Designing a minibinder against a bacterial PINc protein

The target is the bacterial nucleotide binding protein PINc, and the chain used here may be a single domain of it.

Target sequence: MKVVLDTNVLVSGLLKAFSSAGTIVRMISAGSLTVVYDARIISEYRDVLHRPKFGFKPSEVEALLAQIKAEGITANVQPLQFALPDKDDEPFLEASLAEKAILVTGNKKHYTIPTNLNIQILSPSEFLNLWQRENN

Its site combines helices bearing nonpolar side chains with loops rich in lysine and phenylalanine. The binder is a 63-residue miniprotein with three helices.

Starting design: MSESEKTPFARWLDSIEELYRAILRDPDAYEAGGGLSPQLVERQVEASSMSDEELNAYIEELR

Predicted structure:
């Protein structure tokens, strides 16, 4: 199952281990999900996860990023034909469209999209419910 | 996967989860100096008292 992860899912999962986001982060570490990314997405993950306020060690953050890159896939994106309220969210939507991946985000309201797009944008809990139905 | 076959990311998650579990058991003990990053301990203590929605808002503020 292919997913694009909003950065807040990674941070939430690392901070609150037994949440829905924490379960998703554990699934990624176990190789159960294919993470879709591009260079902009990896750059944002690195920038946010290295912030001193979170207290993650640089070697640990780089280990997470290395595994996502080694086990995931790179999206070859096309620019959106519309703007999102926050331009920094656009790479995640573009990658999801390019690979027909599920976009998992704690901030669904940030993704105001035209109704003609064939895309699934799910919260962490909605994603886990879908995953359980699809995998019985 | 056996312990010897875990990726560095999976091993890091094990340590993070162990710390979080210990915080849930006795948050004051770890806040007082568990030998790990004070920032990580503080963030996990804060997160343990938040709903998922509160945590999302908090993370957006910190980004």
């Amino acid at each position: 199952m292919k997913v694009v992860l909003d950065t807040n899912v990674l941070v939430s999962g690392l901070l609150k281990a037994f949440s829905s986001a924490g379960t998703i982060v554990r699934m990624i570490s176990a190789g159960s999900l294919t993470v879709v990314y591009d260079a902009r997405i990896i750059s944002e993950y690195r920038d946010v996860l290295h912030r001193p306020k979170f207290g993650f060690k640089p070697s640990e953050v780089e280990a997470l990023l290395a595994q996502i890159k080694a086990e995931g896939i790179t999206a070859n994106v096309q620019p959106l034909q519309f703007a999102l309220p926050d331009k920094d969210d656009e790479p995640f939507l573009e990658a999801s469209l390019a690979e027909k991946a599920i976009l998992v985000t704690g901030n669904k309201k940030h993704y105001t999209i035209p109704t003609n797009l064939n895309i699934q944008i799910l919260s962490p809990s909605e994603f886990l419910n879908l995953w359980q139905r699809e995998n019985n | 996967m056996s312990e010897s076959e875990k990726t560095p990311f999976a091993r890091w998650l094990d340590s993070i989860e162990e710390l979080y579990r210990a915080i849930l058991r006795d948050p004051d003990a770890y806040e007082a100096g568990g030998g790990l990053s004070p920032q990580l301990v503080e963030r996990q203590v804060e997160a343990s008292s938040m709903s998922d929605e509160e945590l999302n808002a908090y993370i957006e503020e910190l980004r």

At the outset, the binder's first helix lays Phe9, Trp12 and Leu13 on a surface that includes target Leu14, Val25 and Leu64. Its second helix meets target Leu15 and the stretch from Lys53 to Phe56, while its third lies along target Asn8, Val11 and Ser12. All structures and binding changes described here are computational predictions, not experimental observations. Swaps always refer to binder residues, and each candidate is built from the best design so far and compared with it.

The first candidate, Thr7Ser + Trp12Phe, is predicted to leave binding about the same. In the loop before the first helix, serine keeps threonine's hydrogen bond to target Gln67 but loses the packing. Phenylalanine still rests on target Leu14, Phe56, Glu60 and Leu64, without tryptophan's hydrogen bond to Glu60 or its contact with Val61. These details appear dispensable, but with no gain, neither swap is kept.

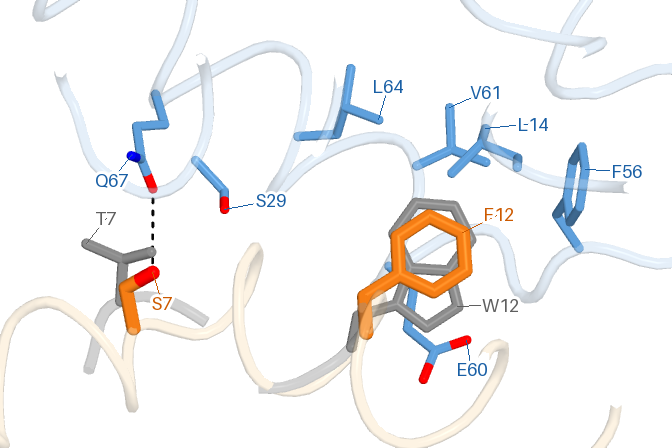
Thr7Ser + Trp12Phe, with old side chains in gray, new ones in orange, and target residues including Leu14, Phe56, Glu60 and Gln67 in blue. These views use one predicted model apiece and draw its polar contacts as dashes; only those that persist from model to model count as bonds in the text.

Phe9Tyr, in the first helix, is predicted to be harmless but no help. The ring stays among target Ile28, Ser29, Leu64 and Gln67 and reaches Ala63, while packing against Val25 gives way to a hydrogen bond with its backbone. Binder Trp12 loses touch with target Val61 and Leu64, so gains and losses may cancel. The starting design stands.

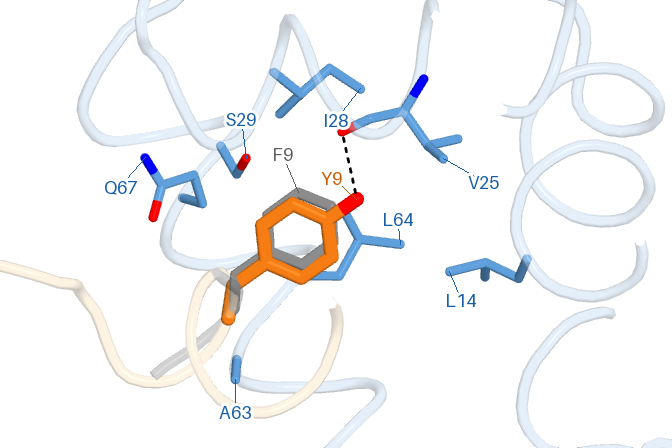
Phe9Tyr among target Val25, Ile28, Ser29, Leu64 and Gln67.

Gln39Arg, in the second helix, is predicted to improve binding. Glutamine only grazes the target from Pro52 to Gly55. The longer arginine donates a hydrogen bond to the backbone of Pro52 and lies against Lys53 and Gly55. Its reach probably explains the gain, since even a lysine-rich stretch offers backbone oxygens to a positive side chain. This becomes the best design so far.

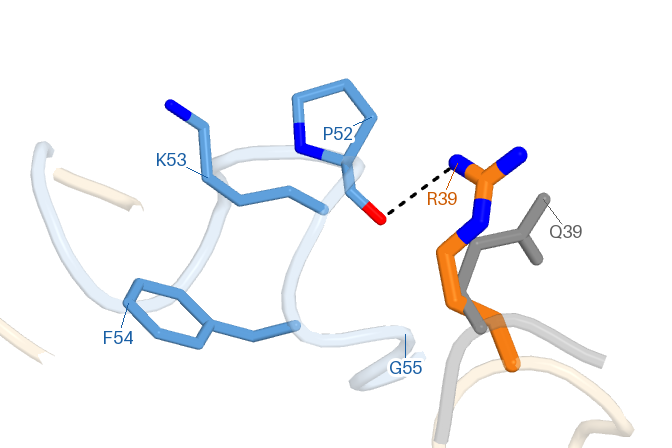
Gln39Arg beside target Pro52, Lys53, Phe54 and Gly55.

With Arg39Leu, the modelled interface deteriorates. Leucine preserves the packing against target Lys53 and Gly55, but its side chain cannot hydrogen bond to Pro52. This suggests that the backbone bond is an important part of what arginine contributes, and Arg39 stays.

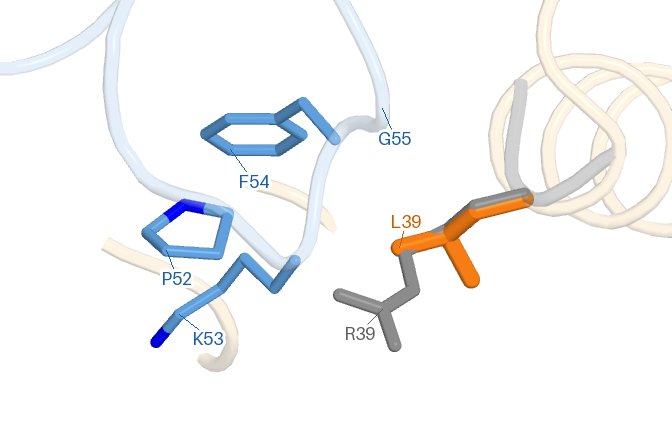
Arg39Leu next to the target segment from Pro52 to Gly55.

Leu62Gln + Arg63Gly, at the binder's C-terminus, is predicted to weaken binding. Leu62 normally leans on target Lys53 and Phe54 and bonds to Lys53 through its backbone, while Arg63 forms a salt bridge with target Glu44. Their replacements hardly reach the target. Either the lost packing or the lost charge pair could be responsible, and both swaps are dropped.

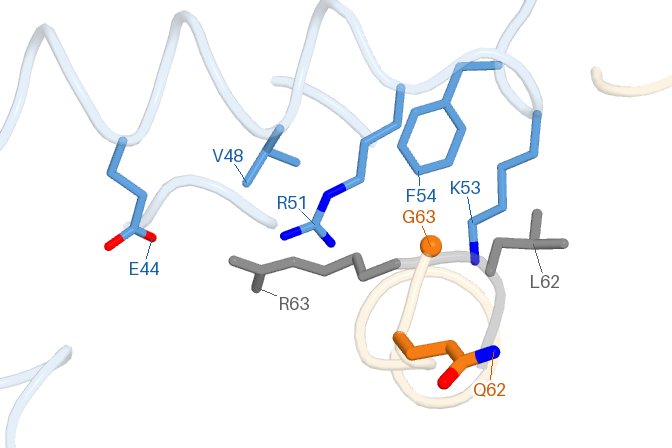
Leu62Gln + Arg63Gly with target Glu44, Arg51, Lys53 and Phe54.

The candidate carrying Phe9Asn + Leu36His is less likely to bind, by the model. Asparagine hydrogen bonds to target Gln67 and the backbones of Ala63 and Leu64, but gives up the ring's contacts with Val25, Ile28 and Ser29. Binder position 36, in a loop, goes from brushing target Glu60 to having no stable partner. The likeliest reading is that polar bonds cannot replace the buried ring, although neither swap is tested alone. Neither is kept.

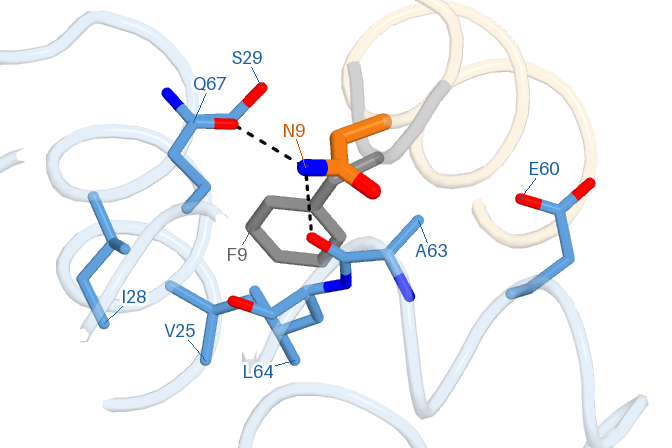
Phe9Asn amid target Val25, Ile28, Ala63, Leu64 and Gln67.

Phe9Tyr + Ile16Trp is predicted to impair binding severely. Tyrosine sits as it did before. Further along the first helix, isoleucine's light touch on target Leu14 and Ala17 becomes a tryptophan pressed against Gly13, Leu14 and Ala17, with a hydrogen bond to the Leu14 backbone. Meanwhile, binder Trp12 leaves target Phe56, and binder Asp14 loses its salt bridge to target Arg26. Because Phe9Tyr alone is neutral in the starting design, suspicion falls on the bulky Trp16, which may displace its neighbours. The pair is discarded.

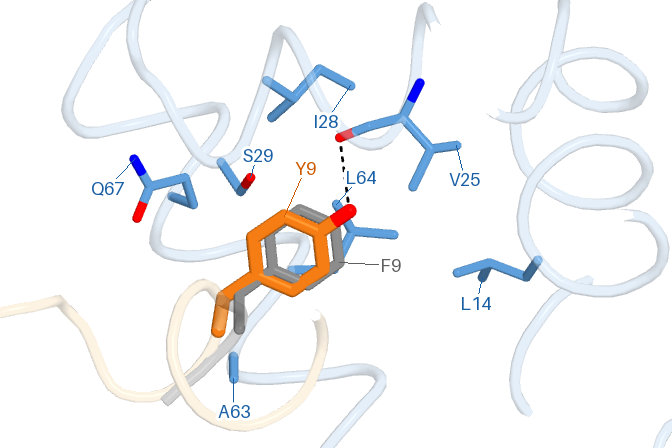
Phe9Tyr with target Leu14, Val25, Ile28, Ser29 and Leu64.

Gln44Phe + Arg63Met is predicted to be very harmful. In the second helix, phenylalanine settles on target Leu15, which glutamine only skims. Methionine trades the terminal salt bridge with target Glu44 for packing against target Thr7, Asn8 and Val48, and its backbone bonds to Arg51. Binder Arg43 and Ala47 also lose their packing on target Phe54 and Leu15, respectively. The missing charge, crowding around Leu15, or both may outweigh the new contacts, and the swaps are set aside.

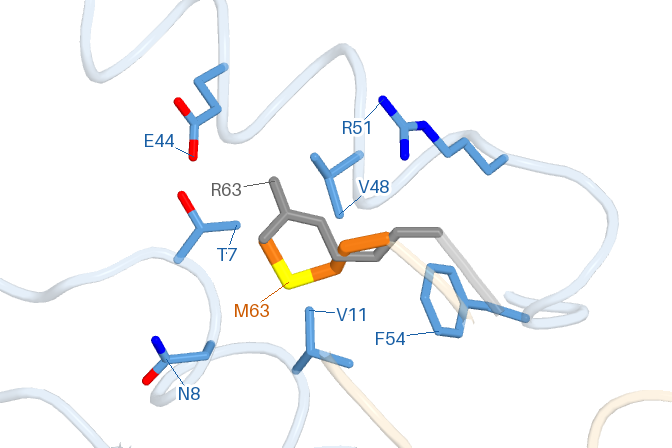
Arg63Met near target Thr7, Asn8, Glu44, Val48 and Arg51.

Arg21Glu, a charge reversal in the first helix, is predicted to weaken binding. Both side chains lie against target Phe18, so the contacts do not explain the result. One possibility is that an aromatic ring suits a positive neighbour better than a negative one. Arg21 is retained.

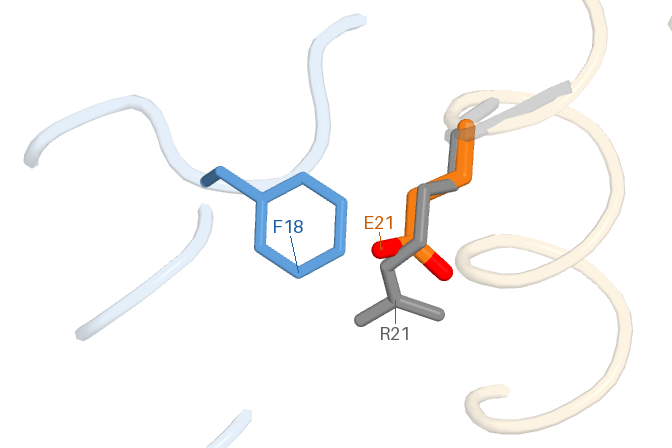
Arg21Glu beside target Phe18.

The modelled interface deteriorates with Ala10Gln + Ile59Val. In the first helix, where alanine scarcely meets the target, glutamine rests on target Ser29 and bonds to its backbone. In the third, valine keeps isoleucine's contacts with target Val11 and Ser12 and adds Asn8. The cost may lie elsewhere, as binder Phe9 loses target Ile28 and Ala63, and binder Arg43 loses target Phe54. Blame cannot be assigned to either swap, and neither goes forward.

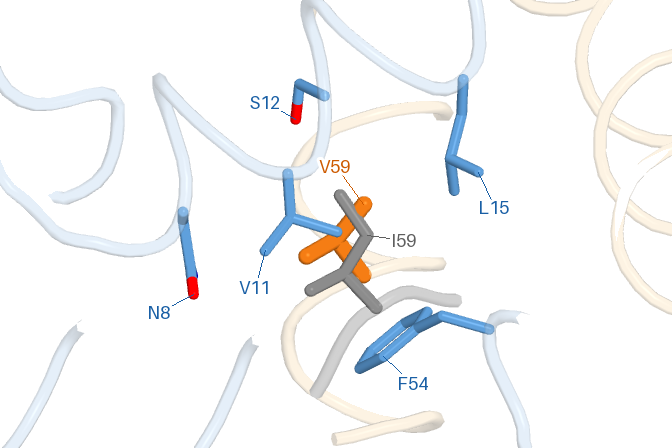
Ile59Val facing target Asn8, Val11, Ser12, Leu15 and Phe54.

Asn56Asp, in the third helix, is predicted to impair binding. Asparagine sits against target Gly106 and hydrogen bonds to its backbone, whereas aspartate makes only glancing contact there and at Ser12. An amide can donate a hydrogen bond to a backbone oxygen and a carboxylate cannot, which plausibly accounts for the loss. This candidate is not adopted.

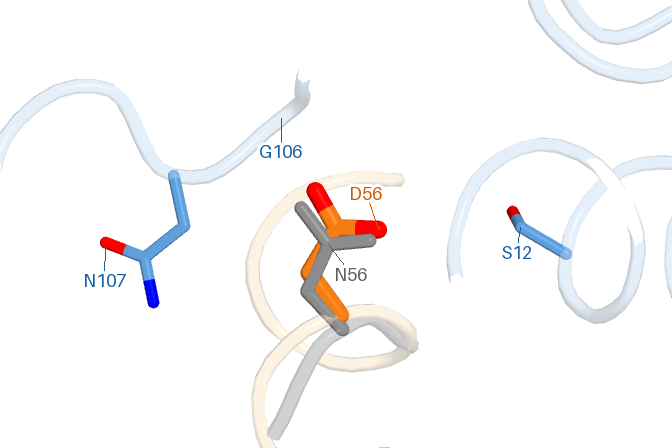
Asn56Asp near target Ser12, Gly106 and Asn107.

Ser37Thr, in the loop before the second helix, makes the design less likely to bind, by the model. Threonine keeps serine's hydrogen bond to the backbone of target Gly55 and adds packing on Lys57, while binder Ala47 loses contact with target Lys16. The contacts give no clear cause, though a branched side chain may fit this loop less easily. Serine stays.

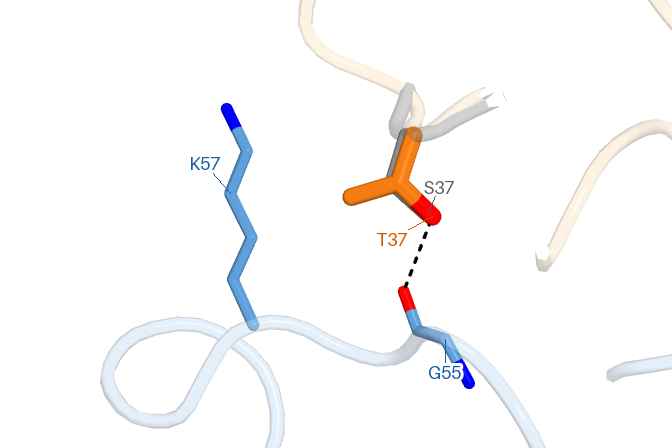
Ser37Thr with target Gly55 and Lys57.

Glu61Ile, in the third helix, is predicted to weaken binding greatly. Neither side chain has a lasting contact with the target, so the effect is presumably indirect. Among other shifts, binder Arg39 stops packing against target Lys53 and Gly55. Replacing a helix-friendly, charged residue with a branched, nonpolar one may alter how the binder's helices sit. The swap is rejected.

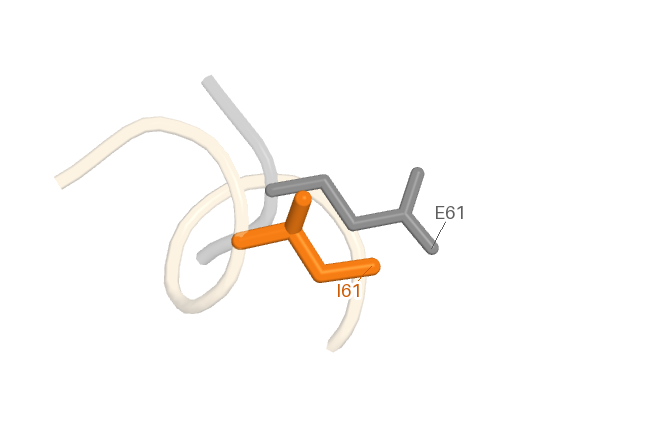
Glu61Ile, with no target residue close enough to be drawn.

With Gly35Phe + Arg63Trp, the modelled interface deteriorates sharply. The loop glycine bonds through its backbone to target Lys57, while phenylalanine finds no stable partner. Tryptophan behaves like the earlier methionine, covering target Thr7, Asn8 and Val48 and making a backbone bond to Arg51 at the expense of the Glu44 salt bridge. Reduced loop flexibility and the lost charge are both reasonable explanations. Neither swap is kept.

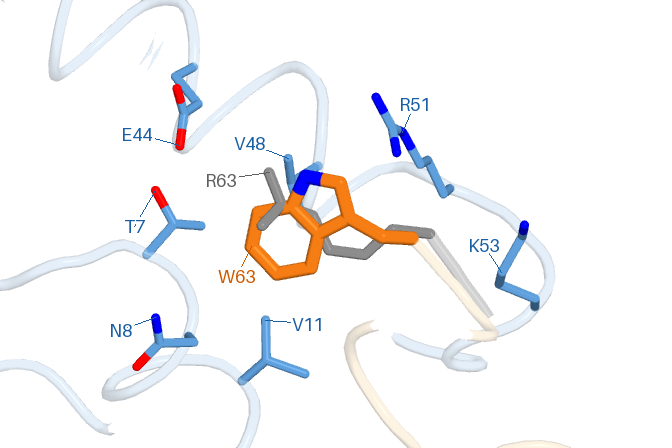
Arg63Trp among target Thr7, Asn8, Glu44, Val48 and Arg51.

Tyr20Phe + Asn56Asp is predicted to strengthen binding. In the first helix, phenylalanine covers target Lys16, Ala17 and Phe18 just as tyrosine does, and Asp56 again gives up the bond to target Gly106. Elsewhere, binder Ile59 gains target Phe54, and binder Glu60 and Arg63 hydrogen bond to target Asn8, although binder Asp52 loses its salt bridge to target Lys16. Since Asn56Asp alone is predicted to harm the same design, the credit appears to belong to Tyr20Phe, at least in this pairing. The ring's contacts do not show why, but shedding a hydroxyl may make it easier to bury. Both swaps join Arg39 in the best design so far.

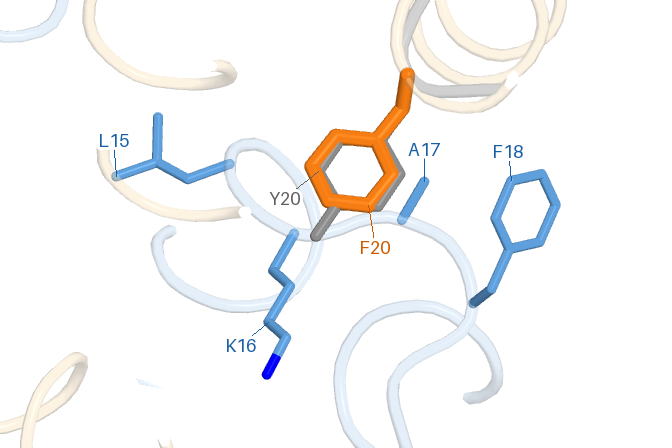
Tyr20Phe against target Leu15, Lys16, Ala17 and Phe18.

Ser37Thr, made in this updated design, is again predicted to be harmful. As before, the bond to target Gly55 survives and packing on Lys57 appears. Seeing the same result in two backgrounds strengthens the inference that this loop prefers unbranched serine, which remains in place.

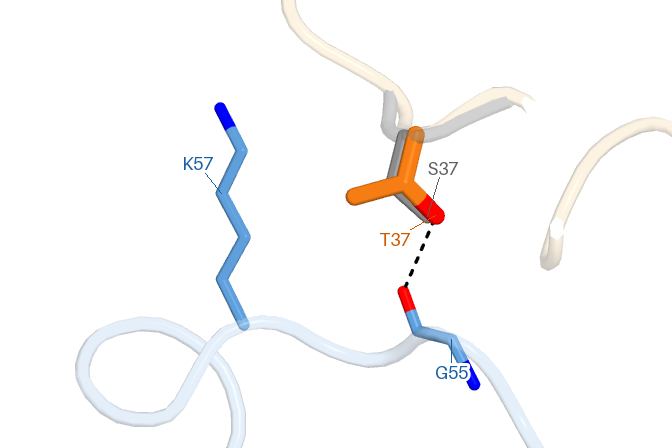
Ser37Thr alongside target Gly55 and Lys57.

Arg39Glu + Arg43Val, both in the second helix, leaves the design far less likely to bind, by the model. The arginines hydrogen bond to the target backbone at Pro52 and Lys53, and together they cover Lys53, Phe54 and Gly55. Glutamate hardly engages this stretch, and valine rests on target Leu15 instead. Neither new side chain can donate a hydrogen bond, which probably matters more than any attraction between glutamate and the target's lysines. Their separate effects are unknown, and both arginines stay.

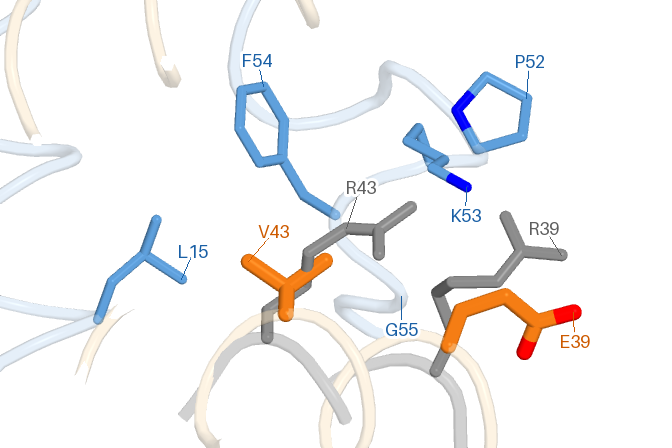
Arg39Glu + Arg43Val with target Leu15 and the segment from Pro52 to Gly55.

Phe9Trp + Leu55Trp is predicted to impair binding greatly. Before the swaps, Phe9 nestles among target residues including Val25, Ile28 and Leu64, and Leu55 in the third helix lies on target Ser12 and Lys16. The model cannot place the altered binder reliably, so there are no new contacts to interpret. Either tryptophan may be too large for its space, and neither is adopted.

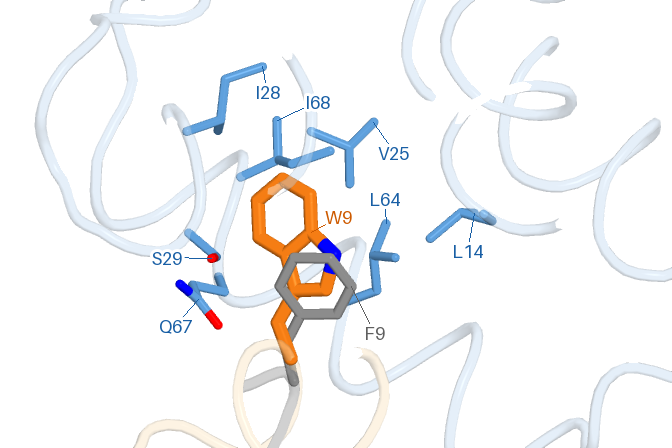
Phe9Trp with target Val25, Ile28, Ser29, Leu64 and Gln67.

The best design overall carries Tyr20Phe + Gln39Arg + Asn56Asp. It is predicted to bind far better than the starting design, and its interface is modelled with confidence.

Final design: MSESEKTPFARWLDSIEELFRAILRDPDAYEAGGGLSPRLVERQVEASSMSDEELDAYIEELR

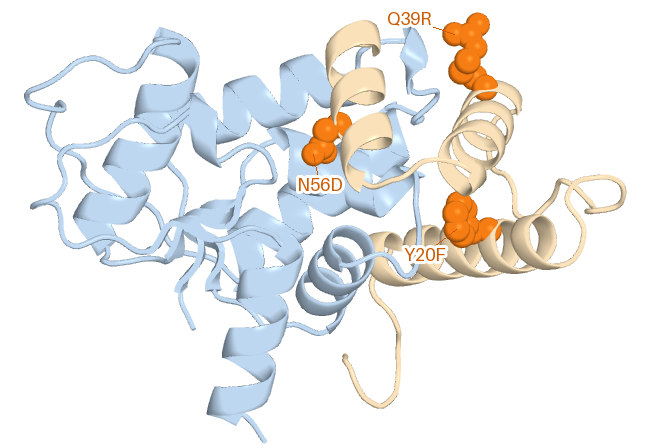
The whole final complex, with the target in pale blue, the binder in pale orange, and the side chains changed by Tyr20Phe, Gln39Arg and Asn56Asp as orange spheres.

Against this target, the predictions favor a first helix with aromatic rings of the appropriate size. Binder position 9 takes phenylalanine or tyrosine near target Val25, Ile28 and Leu64, and position 12 appears to accept tryptophan or phenylalanine against target Leu14 and Phe56. Around target Phe18, the preferred binder residues are Phe20 and Arg21.

They also favor hydrogen bond donors facing the target backbone from Pro52 to Gly55, namely a small serine at binder position 37 and long arginines at 39 and probably 43. Toward the binder's C-terminus, the favored design keeps aliphatic Leu55, Ile59 and Leu62 for packing and Arg63 to pair with target Glu44, although these positions are only tested in combined swaps. Binder Asp56 comes along with Phe20 and is predicted to be harmful by itself.

The predictions argue against branching at binder position 37, a negative charge at 21, leucine at 39 and isoleucine at 61, even though that position has no steady partner on the target. With less certainty, because the swaps come in pairs, they also discourage a small polar residue at 9, tryptophan at 9, 16 or 55, phenylalanine at 35 or 44, and any trade of the terminal salt bridge for nonpolar bulk.